# An antibody Fv against an XRE family regulator

Look first at a glutamate on a target loop, surrounded in the starting model by antibody tyrosines. It belongs to an XRE family transcriptional regulator from Parafrankia sp. EUN1f.

Here is the target: MMAVMASTTVRVDGTEIRRRRIWLRYPQREMAAKIGMDQGYLSRLECGRRDRVSVQMLARIEAHLGRLDEPASTPRPSIPVESS

And here is our starting Fv: VH: QVQLQQSDAELVKPGASVKISCKASGYTFTRYAMHWAKQKPEQGLEWIGYIDPKKGSTKYNEKFKGKATLTADKSSSTAYMQLNSLTSEDSAVYFCKRGHLDHWGQGTTLTVSS VL: DIQMTQSPASLSVSVGETVTITCRASENVFMGLAWYQQKQGKSPQLLVYATEELFDGVPSRFSGSGSGTQYSLKINSLQSEDFGSYYCQHFRKYPYTFGGGTRLEIK

Co-folded model of the target and the binder:
Amino acid sequence: MMAVMASTTVRVDGTEIRRRRIWLRYPQREMAAKIGMDQGYLSRLECGRRDRVSVQMLARIEAHLGRLDEPASTPRPSIPVESS
Amino acid sequence: QVQLQQSDAELVKPGASVKISCKASGYTFTRYAMHWAKQKPEQGLEWIGYIDPKKGSTKYNEKFKGKATLTADKSSSTAYMQLNSLTSEDSAVYFCKRGHLDHWGQGTTLTVSS
Amino acid sequence: DIQMTQSPASLSVSVGETVTITCRASENVFMGLAWYQQKQGKSPQLLVYATEELFDGVPSRFSGSGSGTQYSLKINSLQSEDFGSYYCQHFRKYPYTFGGGTRLEIK
Repeated sequence: MMAVMASTTVRVDGTEIRRRRIWLRYPQREMAAKIGMDQGYLSRLECGRRDRVSVQMLARIEAHLGRLDEPASTPRPSIPVESS
Repeated sequence: QVQLQQSDAELVKPGASVKISCKASGYTFTRYAMHWAKQKPEQGLEWIGYIDPKKGSTKYNEKFKGKATLTADKSSSTAYMQLNSLTSEDSAVYFCKRGHLDHWGQGTTLTVSS
Repeated sequence: DIQMTQSPASLSVSVGETVTITCRASENVFMGLAWYQQKQGKSPQLLVYATEELFDGVPSRFSGSGSGTQYSLKINSLQSEDFGSYYCQHFRKYPYTFGGGTRLEIK
């Protein structure tokens, strides 16, 4: 039996996740796959129907979007765009 | 074009303070954190901290608390780092950078010499 | 603090060779890792973020990989403009520490 450790969960701002993902022009399906999250769960986070993820999952989200408690961090604007 | 233009090299005596500037252009200054890093000659990059230029809030590497003070002036799109009580250990090149990943300033060389 | 152990410290190679640089983190950084190139006398420039995402304008001969505590940057078919220093940096938690660097020199 693989021990499934109870993960500490944290509240996240799904609106900010959505805003950053869209600003990077990052398709929801692709981001969900890259971070190892069910796309339906990511969709529910972004619309506010869910607001918690494991600490491990938060770290994966933030690897792609930057820390959610910092101002936006955009590693890769393809065009000189300062969207808001 | 995103551009971060840092102030000129400084030669100062021990015990002095210095204020390094980083003027941003080509993007909305208040949309991104401004990070700072220290590099000793050839190697040894260290993260100093960041400032949120919209709110003025900061986060510091504990190693640099009391040594560095980060500020920002929204009206001039300029971030500043003040370094206090300088010693020879503070001699380095200092960089500003937009966000935690992308564009870097050109660096400001600080030499602390008696 | 998370320590980043980068290896090798230096490497002499010829144009056209393939090189791999590694970073080992003292704890899991959950793929929140970037690679930078720094030419002599210049600022670092972003190559890769989120372990494997190539920054705009970076040639496809660069690639990043890894997970957990072990990460790599690979340079295929090395070009003359690739010589310089390389650094990793994690973004898991404060402080955002760097690896010690790898100096890549012409053999």

Every structure and every change in binding is computed from predicted interfaces, not measured. Numbering runs sequentially along each chain, without an antibody scheme. Antibody residues carry VH or VL, and the rest, like our glutamate, Glu70, are the target's. Each candidate is built on the best design so far, which we call the reference.

## 1. VH R31L and VL Y94F

VH R31L with VL Y94F is predicted to be damaging. The edits remove a positive charge near Arg19, but also the hydroxyl of VL Tyr94, a residue that hydrogen-bonds to Arg67 and Glu70. No reliable pose emerges, so we cannot apportion blame.

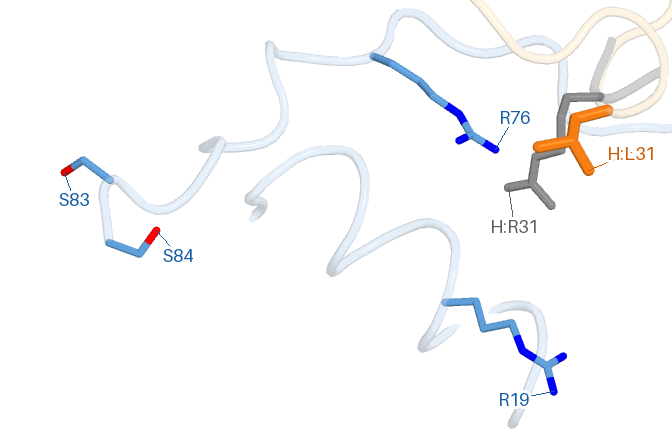
VH R31L, with the old side chain gray, the new one orange, and target residues including Arg19 blue. In every panel, a dashed line is a polar contact in that particular model; a bond that most other predictions lack is treated as absent in the text.

## 2. VH Y27N/R31K and VL R92W

Combining VH Y27N/R31K with VL R92W is also predicted to be damaging. In the reference, VH Tyr27 has no stable target contact, VH Arg31 lies near Arg19, and VL Arg92 rests against Ala59. The new complex is too uncertain to explain the loss.

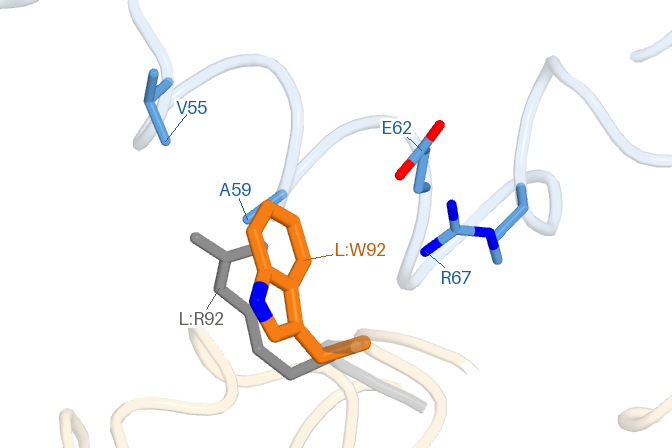
VL R92W with the target's Ala59, Glu62 and Arg67.

## 3. VH Y32K/D102Y

For VH Y32K/D102Y, the predicted effect is damaging. Both positions touch the target loop, VH Tyr32 at Ala72 and VH Asp102 at Pro75, but their replacements cannot be placed with confidence.

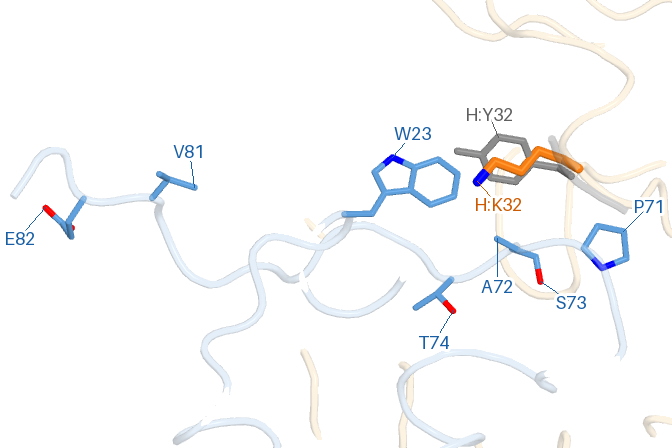
VH Y32K with the target's Pro71, Ala72 and Ser73.

## 4. VH R31K

Alone, VH R31K is predicted to be tolerated, and a tie leaves the reference unchanged. The lysine trades proximity to Arg19 for packing against Trp23 and a backbone hydrogen bond with Ala72, while VH Asp102 loses Pro75. Candidate 2's trouble therefore probably involves its other edits.

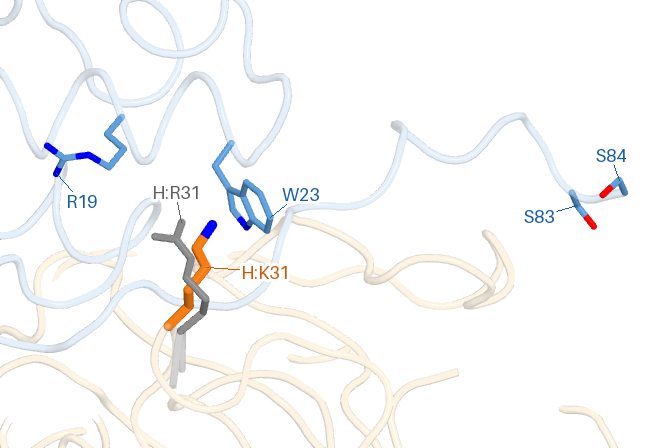
VH R31K with the target's Arg19 and Trp23.

## 5. VL Y94K

In CDR-L3, VL Y94K is predicted to be tolerated. Hydrogen bonds to Arg67 and Glu70 give way to a salt bridge with Asp69, though the lysine sits near the positive Arg67. Gains and costs plausibly cancel.

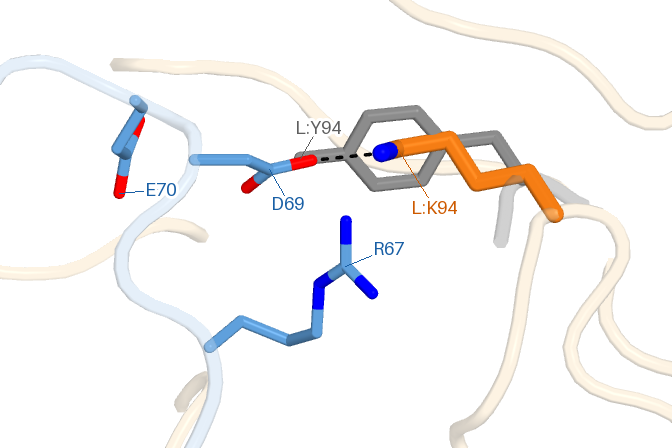
VL Y94K with the target's Arg67, Asp69 and Glu70.

## 6. VL F30Y/D56H

The prediction for VL F30Y/D56H is that it is tolerated. VL Tyr30 lies against Gln56 and Ala59, just as phenylalanine does. VL position 56 exchanges a hydrogen bond to Ser78 for contact with Val81, and VL Glu53 adds packing against Lys34.

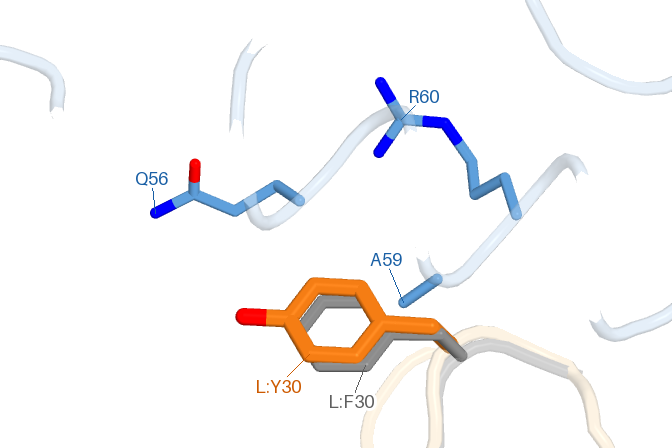
VL F30Y with the target's Gln56, Ala59 and Arg60.

## 7. VH D52S/D102L and VL Y96R

Together, VH D52S/D102L and VL Y96R are predicted to be damaging. The original aspartates touch Pro71 and Pro75, while VL Tyr96 leans on Arg67 and hydrogen-bonds to Glu70. An arginine there might repel Arg67, but with several edits and no dependable pose, that is conjecture.

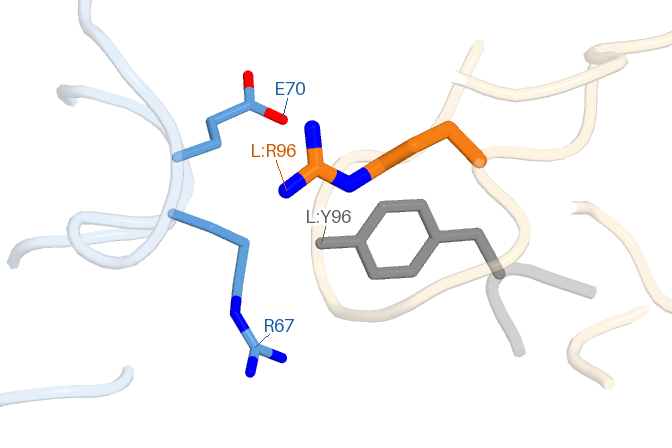
VL Y96R with the target's Arg67 and Glu70.

## 8. VH D52N and VL F30I/K93S

VH D52N plus VL F30I/K93S is predicted to be tolerated. VH Asn52 loosens the contact with Pro71, VL Ile30 keeps Ala59 but loses Gln56, and VL position 93 only grazes Arg67 either way. The lost packing seems dispensable.

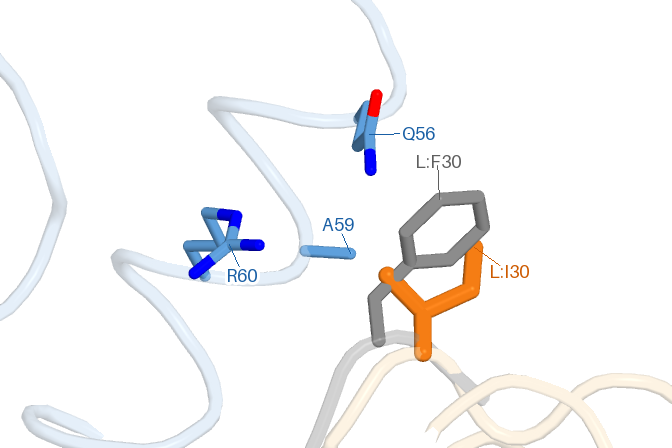
VL F30I with the target's Gln56, Ala59 and Arg60.

## 9. VL Y49W/A50H

Enlarging neighbouring side chains with VL Y49W/A50H is predicted to be damaging. In the reference, framework residue VL Tyr49 meets Pro75, and VL Ala50 meets His64. Crowding is possible, though we have no trustworthy structure to show it.

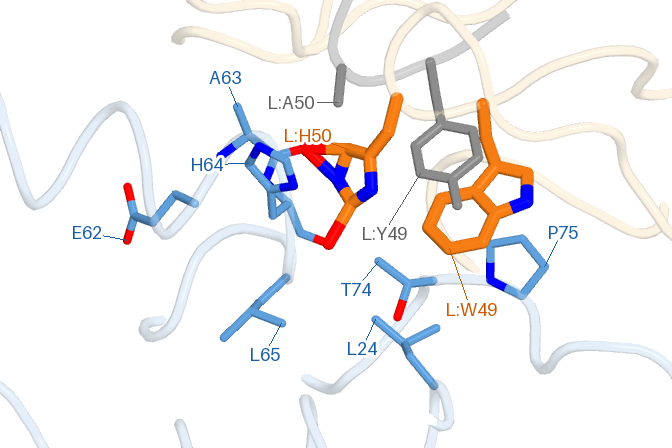
VL Y49W/A50H with the target's Ala63, His64 and Pro75.

## 10. VL F30Y/Y49W/Y94F

Now take VL F30Y/Y49W/Y94F, which is predicted to be tolerated. VL Tyr30 preserves the old contacts, and VL Trp49 reaches His64 as well as Pro75. VL Phe94 gives up Arg67 and merely rests against Glu70, a loss that added packing may offset. Suspicion in candidate 9 shifts toward VL A50H.

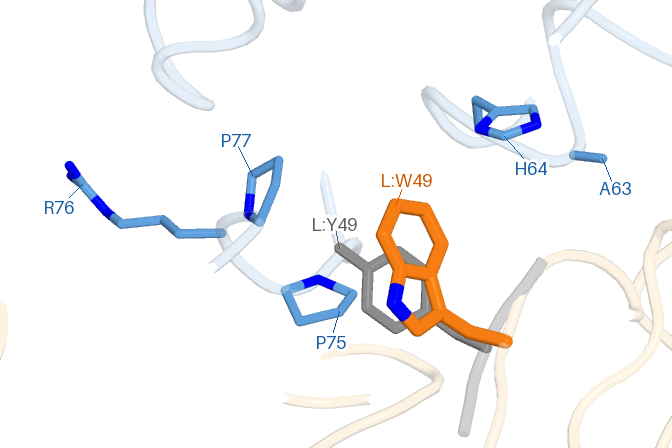
VL Y49W with the target's Ala63, His64 and Pro75.

## 11. VH G99S

Over in CDR-H3, VH G99S is predicted to be tolerated. Where glycine only brushes Ser73, serine packs against it and hydrogen-bonds to the Ala72 backbone. The contacts do not explain why no gain follows.

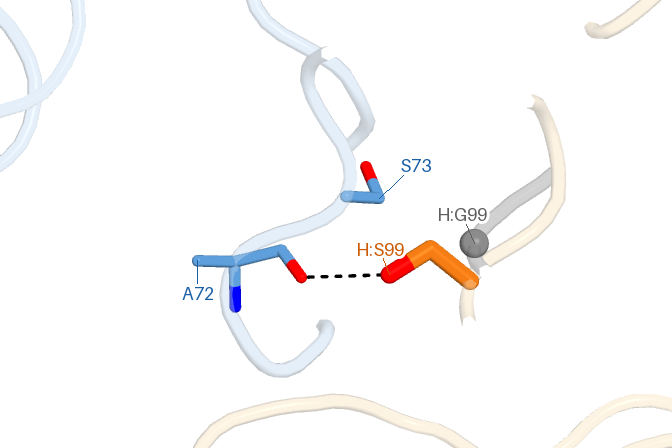
VH G99S with the target's Ala72 and Ser73.

## 12. VL F91Y

VL F91Y is predicted to be advantageous and becomes the reference. Phenylalanine at this CDR-L3 position has no persistent target contact. Tyrosine sits against the helical Ala63 and hydrogen-bonds to its backbone, so the added hydroxyl probably supplies an anchor. The pose also shifts, bringing VL Arg92 near the like-charged Arg67.

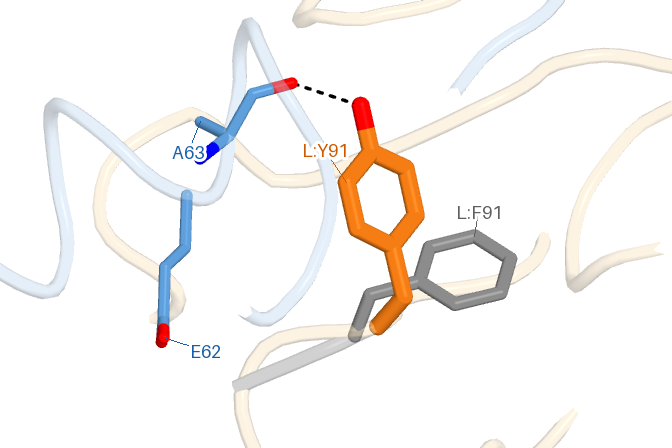
VL F91Y with the target's Glu62 and Ala63.

## 13. VL F30Y

On this reference, VL F30Y is predicted to be damaging. The pose moves, the ring leaves Gln56 and Ala59 for Val55, and VL Tyr49 gains a hydrogen bond to His64. The same edit appears in tolerated candidates 6 and 10, so its effect seems to depend on context.

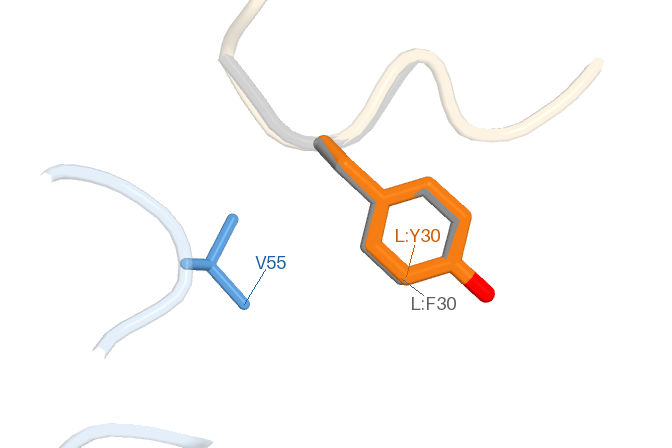
VL F30Y with the target's Val55, the old binder laid onto the new pose.

## 14. VH R31S/Y32P and VL R92L

VH R31S/Y32P with VL R92L is predicted to be advantageous, and we carry all three forward. In a shifted pose, VL Leu92 packs against Glu62 and Ala63 instead of Ala59, keeping a backbone hydrogen bond to Arg67. VH Ser31, like the arginine, only skims the target. VH Pro32 retains Ser73 but not Ala72, and VH Tyr50 gains Pro71. Removing the positive charge beside Arg67 may help, but no edit is isolated.

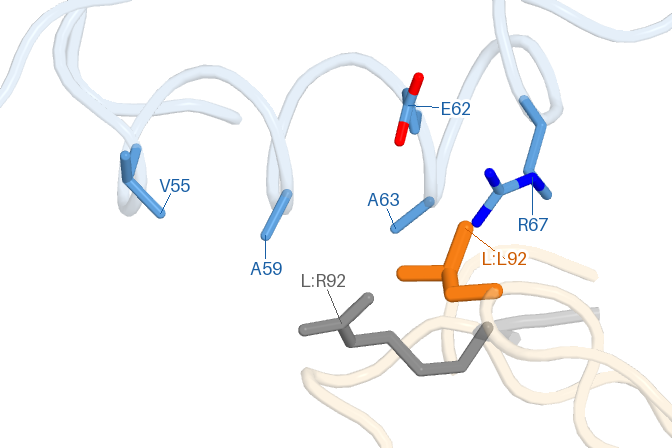
VL R92L with the target's Glu62, Ala63 and Arg67.

## 15. VH L101E and VL M31P

Pairing VH L101E with VL M31P is predicted to be advantageous, giving a new reference. VH Leu101 has by now no lasting contact, whereas glutamate hydrogen-bonds to Ser73. VL Met31 hardly reaches Ala63, whereas proline settles against Ala59, Arg60 and Ala63.

Elsewhere, VH His100 gains hydrogen bonds to Glu70 and the Arg67 backbone, while VL Phe30 and VL Leu92 lose their helix packing. A polar group by the loop and a compact ring on the helix both make chemical sense, but we cannot divide the credit.

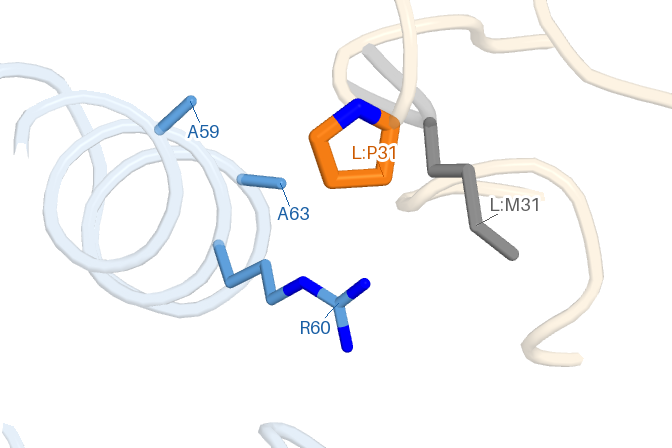
VL M31P with the target's Ala59, Arg60 and Ala63.

## 16. VH Y50H and VL F30W/Y94F

VH Y50H with VL F30W/Y94F is predicted to be severely damaging. In the reference, VH Tyr50 covers Glu70 and Pro71, VL Tyr94 hydrogen-bonds to Asp69 and Glu70, and VL Phe30 is marginal. Disturbing both tyrosines may undo the grip around Glu70, although no convincing pose is available to check.

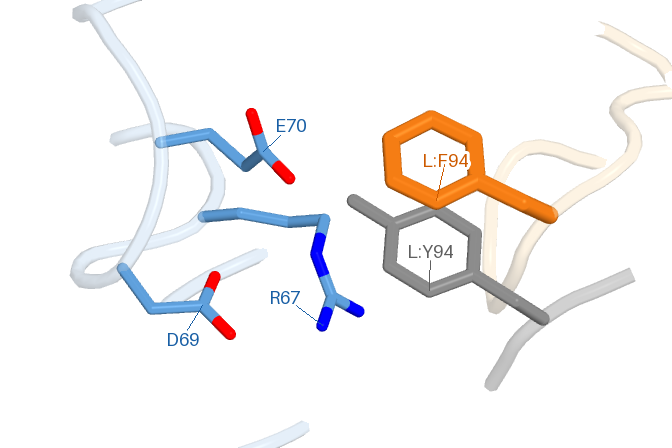
VL Y94F with the target's Arg67, Asp69 and Glu70.

## What this target wants

The best design is candidate 15, carrying VH R31S/Y32P/L101E and VL M31P/F91Y/R92L. It is predicted to be far better than the start, with moderate confidence in its interface.

Here is its sequence: VH: QVQLQQSDAELVKPGASVKISCKASGYTFTSPAMHWAKQKPEQGLEWIGYIDPKKGSTKYNEKFKGKATLTADKSSSTAYMQLNSLTSEDSAVYFCKRGHEDHWGQGTTLTVSS VL: DIQMTQSPASLSVSVGETVTITCRASENVFPGLAWYQQKQGKSPQLLVYATEELFDGVPSRFSGSGSGTQYSLKINSLQSEDFGSYYCQHYLKYPYTFGGGTRLEIK

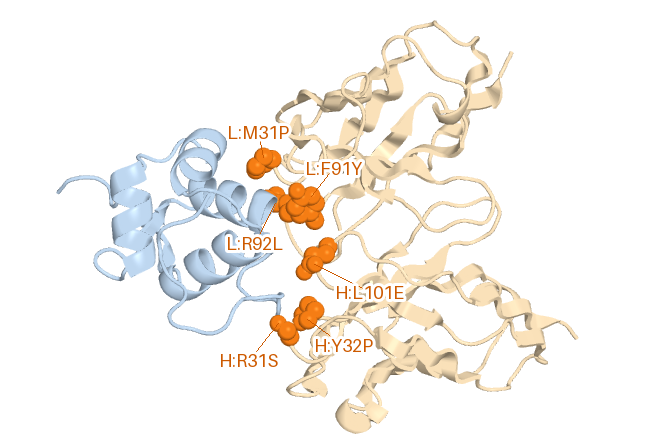
The final complex, with the target pale blue, the binder pale orange, and side chains that differ from the start as orange spheres.

So we return to Glu70. The predictions favor surrounding it with rings that can pack and hydrogen-bond: VH His35, VH Tyr50, VH His100, VL Tyr94 and VL Tyr96, with the VL pair also supporting Arg67. Along Pro71 and Ala72, they favor a design with small residues at VH 31 to 33, joined by a hydrogen-bond acceptor at VH 101 for Ser73.

On the helical surface, the clearest predicted preference is tyrosine at VL 91, reaching the Ala63 backbone. Around it, the favored design has compact VL Pro31 and VL Ala50, an uncharged VL Leu92, and VL Glu53 paired with Lys34.

The predictions disfavor tyrosine at VL 30 once VL Tyr91 is present. More tentatively, since those edits come in groups, they argue against bulk at VL 50, arginine at VL 96, and replacing several tyrosines around Glu70 at once.